Side-chain swaps in an antibody Fv against arylsulfate sulfotransferase

The site on this target, arylsulfate sulfotransferase or possibly one domain of it, poses a problem of mixed chemistry. Acidic and basic side chains crowd along a helix, with hydrophobic residues and a loop close by. An antibody covering it must compensate polar groups for the water they lose while fitting the nonpolar surface between them. All structures and binding outcomes here were predictions from modelled interfaces, not measurements.

Target sequence: MQKRSLSIAGHRTSIALEPEFWAGLEAIAAERRLSLASLVREIDETRTVQNLSSALRLFVLAFYRDQRIG

Starting Fv: VH: QVHLVQSGAEVKEPGSSVTVSCKASGGSSNSRVISWVRQAPGQGLEWMGGISSAIGTATSAQRFQGRVTFTADESTTTVYMDLSSLRSDDTAVYYCARLGYNDDDDDDSSSSYYMESWGQGTLVTVSS VL: EIVMTQSPATLSLSSGERATLSCRASRSVGSVLAWYQQKPGQAPRLLIYDASKRATGFSARFAGSGSGTEFTLTISSLQSEDSAIYYCQQYYDKPSKTFGQGTKVEIK

Co-folded model of the target and the binder:
Amino acid sequence: MQKRSLSIAGHRTSIALEPEFWAGLEAIAAERRLSLASLVREIDETRTVQNLSSALRLFVLAFYRDQRIG
Amino acid sequence: QVHLVQSGAEVKEPGSSVTVSCKASGGSSNSRVISWVRQAPGQGLEWMGGISSAIGTATSAQRFQGRVTFTADESTTTVYMDLSSLRSDDTAVYYCARLGYNDDDDDDSSSSYYMESWGQGTLVTVSS
Amino acid sequence: EIVMTQSPATLSLSSGERATLSCRASRSVGSVLAWYQQKPGQAPRLLIYDASKRATGFSARFAGSGSGTEFTLTISSLQSEDSAIYYCQQYYDKPSKTFGQGTKVEIK
Repeated sequence: MQKRSLSIAGHRTSIALEPEFWAGLEAIAAERRLSLASLVREIDETRTVQNLSSALRLFVLAFYRDQRIG
Repeated sequence: QVHLVQSGAEVKEPGSSVTVSCKASGGSSNSRVISWVRQAPGQGLEWMGGISSAIGTATSAQRFQGRVTFTADESTTTVYMDLSSLRSDDTAVYYCARLGYNDDDDDDSSSSYYMESWGQGTLVTVSS
Repeated sequence: EIVMTQSPATLSLSSGERATLSCRASRSVGSVLAWYQQKPGQAPRLLIYDASKRATGFSARFAGSGSGTEFTLTISSLQSEDSAIYYCQQYYDKPSKTFGQGTKVEIK
């Protein structure tokens, strides 16, 4: 578990994710030419689940699953 | 300054569908999320959902799930709202709005998902 | 879903008076609340974000306050151009964002 502090919607938020998920988010951010904070904020803005860490993991999973499918 | 221009007014029959476009131009923006809000005549504002063109995700309000679809065309900087199975109580002005935030590291420049810029509105009339 | 309730429905005051508009949330939204001003025939315009931060282009006569479930918009020294409908909106809940029903401010 790695903790990082990010500014989300005007609040400093501490987020804990496994290193593999941080690496996934960083790779997606680079591909989309977004900062990590911007990517996390976009996911936070459009998420449907209450837990942000869960939303981030699900986003990473869906991104790589969708590349494989299609 | 981001400028949002929406497609023109529409008159539709019940049971049909409508597509409203929202084209962004000018200025720079740190957020690429466009929200959609409607306002029935003489009524308040109702959030419908939104889309991030940056990551390709969309969210809709539960009352519109199954009827509303949001899409984006990054090459033309345009987002679209498609509302199907129209009925007379869908008569409203439909607004797009771009979310804003401040990426300044200053404590007084906190980021938030406020609706910073609004389109001019698109009247959709569903005849009875 | 979080229900936003505004009061009063209409506020009719003389020029120069102090207007106080209330917004109540059915559950705590922290400070994740905005106010919008809408004039007839126009789109809404962002006025206050994060409960108390004023948007660019509005004078210091507009002040937002509150947190949790109760919020206030104050307009000191009311002017004719302030005649509009004011909506509060929470953006705390995910995914839904809900607006209050509005408070119409009129100048006598």

H: and L: mark the antibody's heavy and light chains, and residues without a prefix belong to the target. Numbering runs sequentially along each chain. Every candidate was built on the current lead, initially the starting Fv, and compared with it.

Candidate 1. H:Ser52Lys was paired with H:Tyr101His. In CDR-H2, H:Ser52 had hydrogen-bonded to Glu42, while in CDR-H3, H:Tyr101 had lain against Arg41 and hydrogen-bonded to it. The pair seemed to hurt predicted binding severely and was dropped. No reliable bound structure emerged. Lysine complements glutamate in charge, but it may have been too long for a spot that serine already filled, and histidine offered Arg41 a smaller ring.

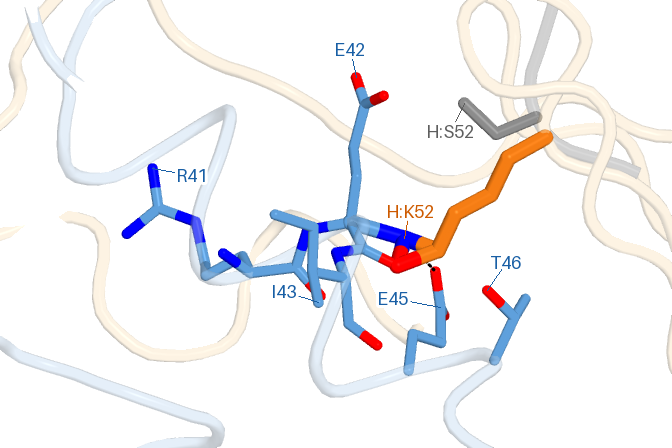
H:Ser52Lys beside Arg41, Glu42 and Glu45, with the old side chain gray, the new one orange and target residues blue. In every panel, a dashed line is a polar contact in that particular model; a bond that most other predictions lack is treated as absent in the text.

Candidate 2. H:Tyr101Asn replaced the ring on Arg41, and H:Ser112Asp replaced a serine that only grazed Ala9. This variant was predicted to bind worse, and the lead stood. Its placement on the target was uncertain. Losing the aromatic surface, or adding an acid near an already acidic helix, could each have been responsible.

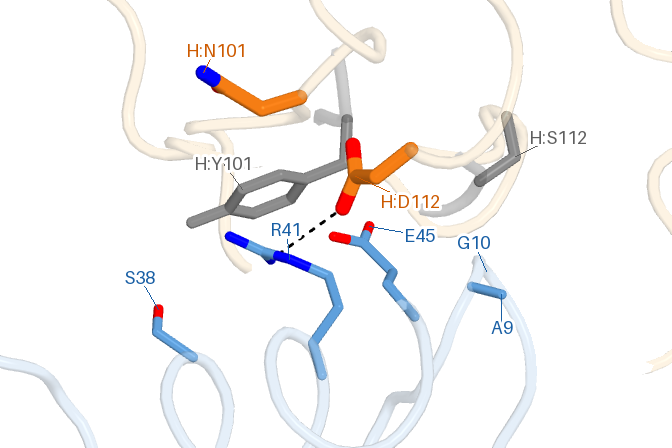
H:Tyr101Asn and H:Ser112Asp with Ala9, Gly10, Arg41 and Glu45.

Candidate 3. H:Val33Pro altered a CDR-H1 residue resting on Glu45. H:Tyr113Asp removed a CDR-H3 ring that touched Ala9, Asp44 and Glu45 and hydrogen-bonded to Asp44. If both swaps were made, binding would be expected to suffer badly, so neither was kept. The complex could not be modelled with confidence. Aspartate would plausibly be repelled by Asp44 and Glu45, and proline might also have distorted its loop.

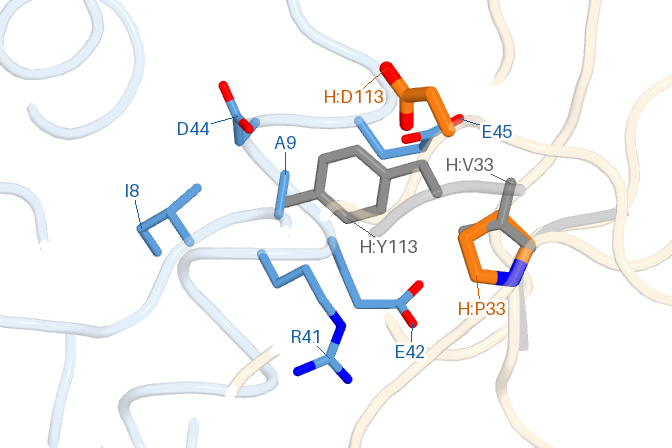
H:Tyr113Asp and H:Val33Pro, overlaid on the earlier design's pose, near Arg41, Asp44 and Glu45.

Candidate 4. H:Gly56Tyr put a ring where glycine had just brushed the target's Arg32, and H:Tyr113Trp enlarged the ring over Ala9, Asp44 and Glu45. These swaps appeared to weaken modelled binding and were discarded. No dependable pose was found. Both added bulk, so crowding was a reasonable guess, as was the loss of glycine's backbone freedom.

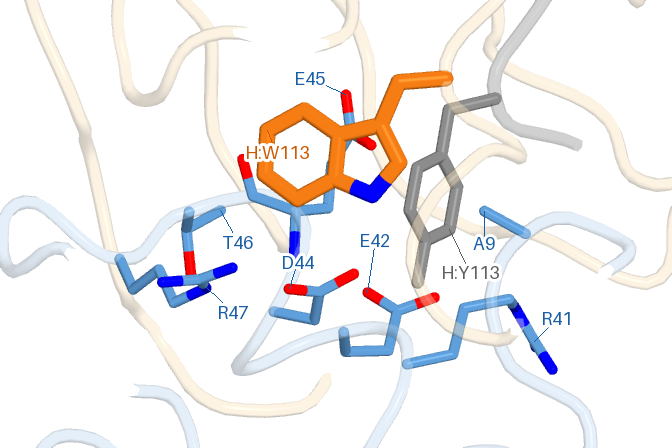
H:Tyr113Trp, overlaid on the earlier design's pose, near Ala9, Arg41, Asp44 and Glu45.

Candidate 5. H:Arg32Lys changed a residue whose backbone hydrogen-bonded to Glu42, and H:Ile55Met changed one nestled against Glu42, Ile43 and Phe59. The variant was computed to bind far worse and was set aside. With no trustworthy structure, the cause stayed open. Both swaps preserved chemical class, but flexible methionine may have fitted the hydrophobic patch less well than branched isoleucine.

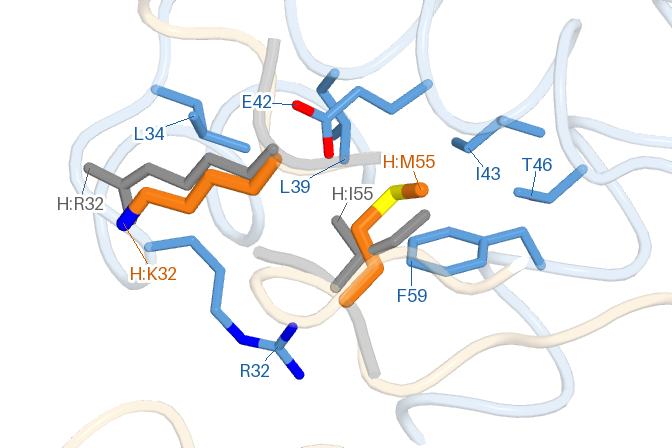
H:Ile55Met and H:Arg32Lys with the target's Leu39, Glu42, Ile43 and Phe59.

Candidate 6. H:Ala54Leu, H:Ser110Ala and H:Ser111Phe came together. The alanine had touched Leu34 and Glu42, with a backbone hydrogen bond to the target's Arg32. Both serines had skimmed Gly10, and H:Ser111 also Ala9. With these swaps, predicted binding would be compromised, and the lead was unchanged. The pose was again unresolved. Leucine and phenylalanine may have needed more room than these positions offered.

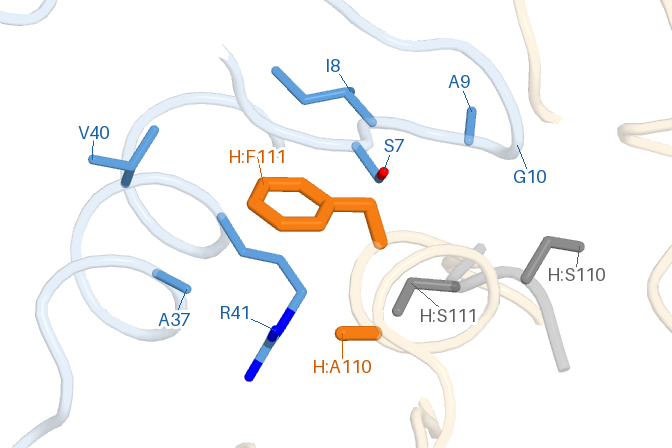
H:Ser111Phe and H:Ser110Ala near Ile8, Ala9 and Gly10.

Candidate 7. H:Tyr101Glu exchanged the ring on Arg41 for an acid, and L:Lys94Gln neutralized a CDR-L3 lysine lying against Arg47. The combination seemed to hurt computed binding and was not retained. The model gave no clear binding arrangement. Glutamate could in principle pair with Arg41, but it lacks a flat aromatic face, and the second swap removed a positive charge near Asp44 and Glu45.

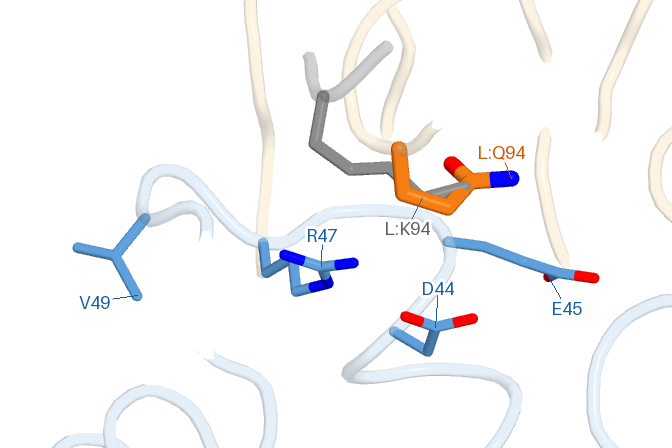
L:Lys94Gln near Asp44, Glu45 and Arg47.

Candidate 8. H:Ser111Gly removed a side chain at the edge of Ala9 and Gly10, and L:Pro95Met replaced a proline resting on Thr48. This variant was predicted to bind better and became the current lead. The methionine spread across Arg47, Thr48, Val49 and Gln50, while the glycine made no persistent contact. H:Ile55 also reached Leu39, though H:Ala54 left Leu34 and H:Thr59 traded its hydrogen bond to Thr46 for packing. Fuller coverage of the target loop was the likeliest benefit, although neither swap was tested alone.

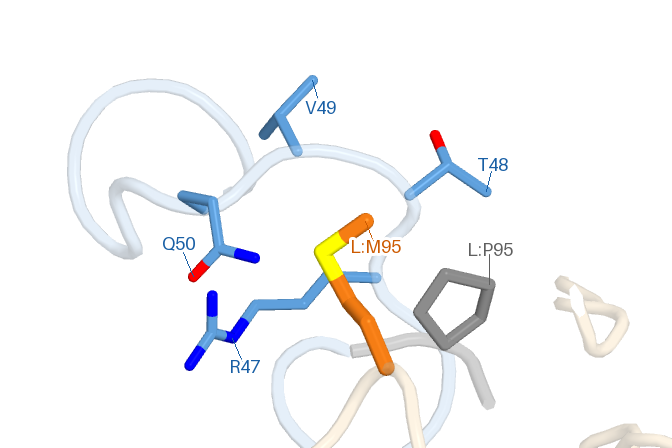
L:Pro95Met against Arg47, Thr48, Val49 and Gln50.

Candidate 9. H:Ala54Asp changed the residue whose backbone bonded to the target's Arg32, and H:Ser109Gln lengthened one that barely met Gly10. If these were made, binding would be expected to decline, so the lead stayed. The aspartate kept the backbone bond but pressed against Glu42, and H:Arg32 lost its own backbone bond to that glutamate. The glutamine merely brushed His11. Repulsion between neighboring carboxylates was the probable cost.

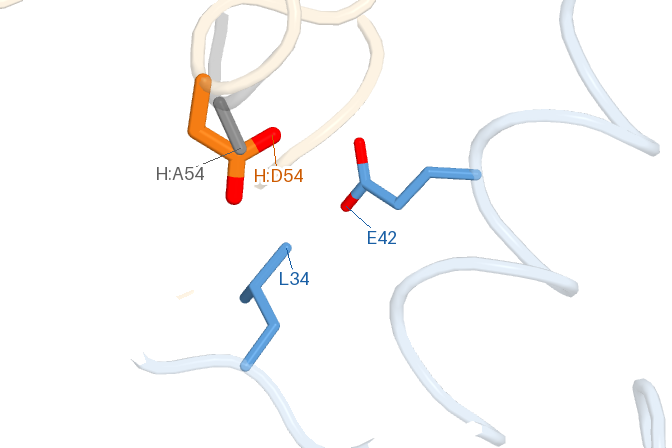
H:Ala54Asp beside Leu34 and Glu42.

Candidate 10. H:Ser110His was combined with H:Tyr113Ile. In the current lead, the serine had no lasting target contact, while the tyrosine touched Ala9, Arg41 and Glu45 and hydrogen-bonded to the Arg41 backbone. The pair seemed to help predicted binding and was carried forward. Neither new residue touched the target consistently, and H:Leu99 came away from Glu45. However, L:Lys94 gained a salt bridge to Glu45 and lost an unfavorable approach to Arg47. Removing the ring may have let these charges settle better, but the swapped residues' own contacts did not explain the gain.

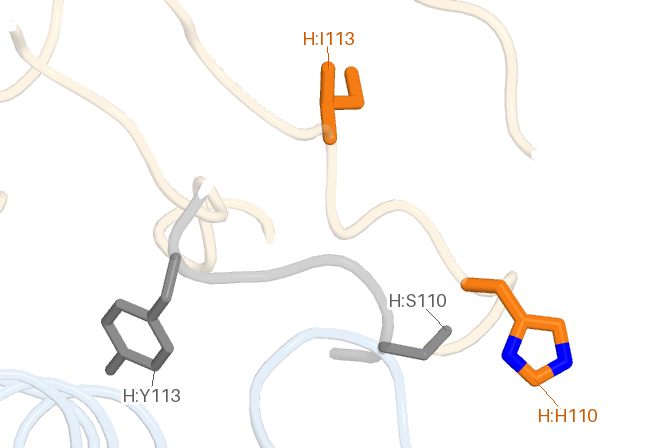
H:Tyr113Ile and H:Ser110His, with the old binder overlaid on the new pose and no target residue near enough to draw.

Candidate 11. H:Ala54Ser added a hydroxyl to the residue backbone-bonded to the target's Arg32, and H:Ala58Gly trimmed one lightly touching Thr46 and Thr48. The variant was modelled to bind worse and was dropped. The serine kept the backbone bond and added a hydrogen bond to Glu42, while the glycine stayed marginal. H:Leu99 and H:Ile113 gained packing on the helix, and H:Tyr101 left Ala9. These contacts gave no clear reason for the decline, though glycine may have loosened CDR-H2.

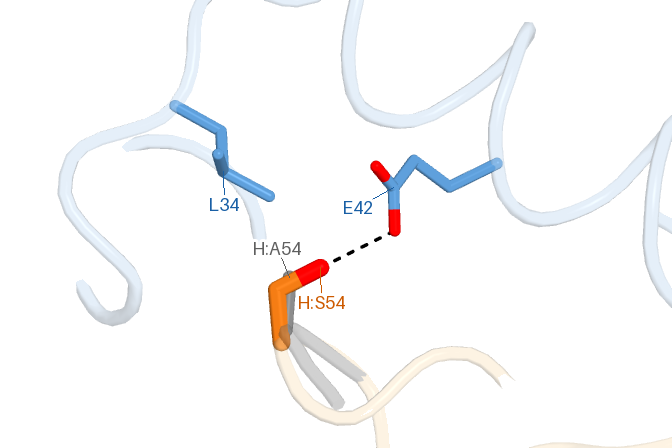
H:Ala54Ser with Leu34 and Glu42.

Candidate 12. H:Ala54Ser returned, this time with H:His110Ser and H:Ile113Leu. The alanine had its backbone bond to the target's Arg32, and the other two residues had no stable contact. With all three swaps, predicted binding would be improved, and this became the current lead. The pose shifted. H:Ser54 hydrogen-bonded to Glu42 in place of the target's Arg32, H:Leu113 packed on Arg41 and Glu45, and H:Ser110 grazed His11. H:Tyr101 and the H:Asn30 backbone gained hydrogen bonds to Arg41, and H:Leu99 settled on Glu45. Leucine probably suited the nonpolar stems of those charged side chains. Given candidate 11, H:Ala54Ser could not be credited by itself.

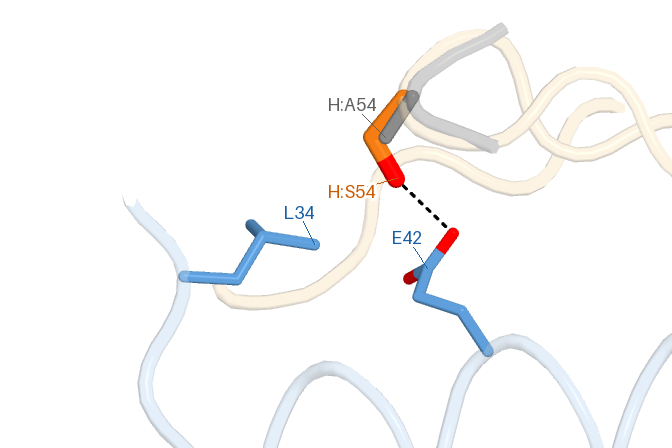
H:Ala54Ser next to Leu34 and Glu42.

Candidate 13. H:Ile55Ala shortened the side chain covering Leu39, Glu42, Ile43 and Phe59, and H:Leu113Ser replaced the leucine on Arg41 and Glu45. The swaps appeared to damage computed binding heavily and were rejected. The antibody shifted, with alanine scarcely reaching the patch and the backbone bonds from H:Asn30 and H:Arg32 gone. The serine touched and hydrogen-bonded to Glu45, and H:Asp108 formed a salt bridge with Arg12. These polar gains apparently could not replace the lost hydrophobic packing.

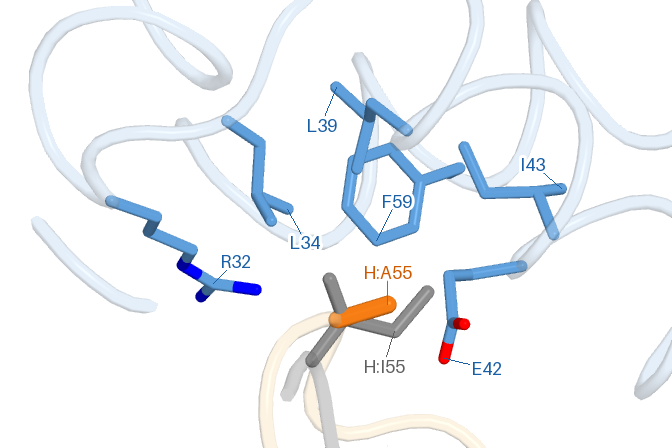
H:Ile55Ala facing Leu39, Glu42, Ile43 and Phe59.

Candidate 14. H:Arg32Lys, at the residue backbone-bonded to Glu42, was paired with H:Gly111Ser, at a glycine lightly touching Ile8, Ala9 and His11. This variant was expected to bind worse, leaving the lead in place. The lysine kept the backbone bond, and the serine additionally brushed Asp44 and Glu45. Despite new hydrogen bonds to Glu42 and Glu45 elsewhere, H:Ser109 lost its hold on Ala9 and Gly10, and L:Lys94 gave up its Glu45 salt bridge and moved near the like-charged Arg47. Restoring the serine may have disturbed CDR-H3, although the lysine swap could also have contributed.

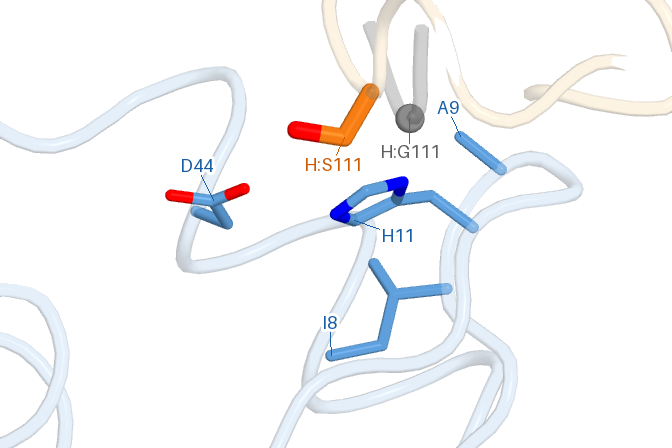
H:Gly111Ser near Ile8, Ala9, His11 and Asp44.

Candidate 15. H:Ile51Leu changed a residue at the fringe of Thr46. H:Tyr101Trp replaced the ring that lay on Ala9 and Arg41 and hydrogen-bonded to Arg41. If both were made, predicted binding would be about the same, so the lead was retained. Leucine remained peripheral, and tryptophan kept the packing without the hydrogen bond. This suggested that a broad aromatic face mattered more here than the hydroxyl.

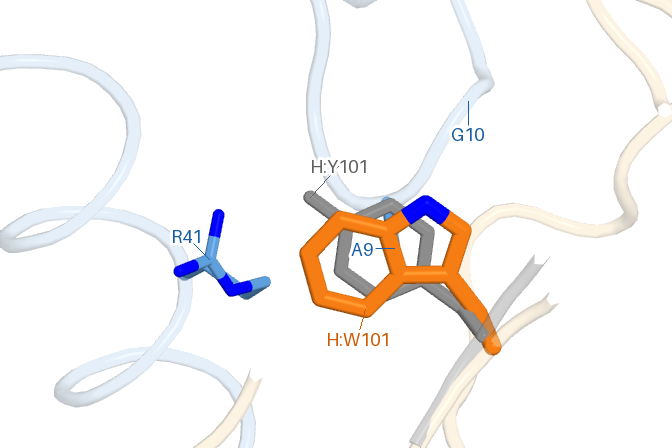
H:Tyr101Trp with Ala9, Gly10 and Arg41.

The best design overall was candidate 12, carrying H:Ala54Ser, H:Ser111Gly, H:Tyr113Leu and L:Pro95Met relative to the start. It was predicted to bind far better than the starting Fv, with a confidently modelled interface.

Final Fv: VH: QVHLVQSGAEVKEPGSSVTVSCKASGGSSNSRVISWVRQAPGQGLEWMGGISSSIGTATSAQRFQGRVTFTADESTTTVYMDLSSLRSDDTAVYYCARLGYNDDDDDDSSGSLYMESWGQGTLVTVSS VL: EIVMTQSPATLSLSSGERATLSCRASRSVGSVLAWYQQKPGQAPRLLIYDASKRATGFSARFAGSGSGTEFTLTISSLQSEDSAIYYCQQYYDKMSKTFGQGTKVEIK

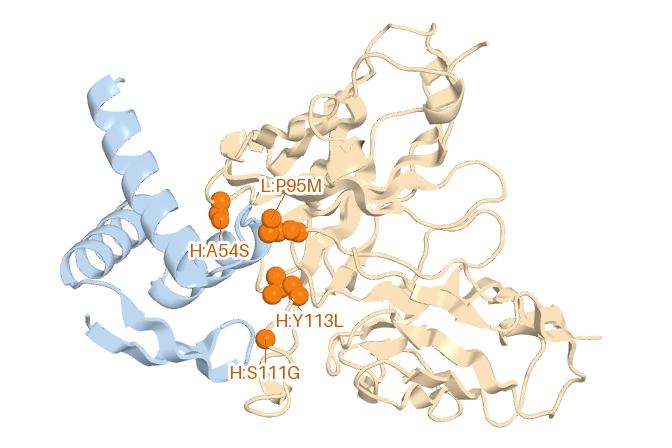
The final complex, with the target pale blue, the antibody pale orange and side chains that differ from the start as orange spheres.

Because swaps always came in groups, the preferences at single positions remained inferences. The predictions favored nonpolar cover around the charged helix: branched H:Ile55 on Leu39, Ile43 and Phe59, a large aromatic at H:101 on Arg41, and leucine at H:113 across Arg41 and Glu45, with H:Val33 and H:Leu99 also on Glu45. The adjoining loop, Thr48 to Gln50, appeared to suit a long, flexible methionine at L:95.

For the target's acids, the favored design supplied small hydroxyls at H:52 and H:54 to Glu42, and lysines at L:94 and L:97 to Glu45, with L:Lys94 also pairing with Asp44. It kept arginine at H:32 and glycine at H:111. The predictions argued against acids facing Glu42, Asp44 or Glu45, bulky replacements at small positions such as H:52, H:54, H:56 and H:111, and giving up hydrophobic or aromatic cover for an extra polar contact.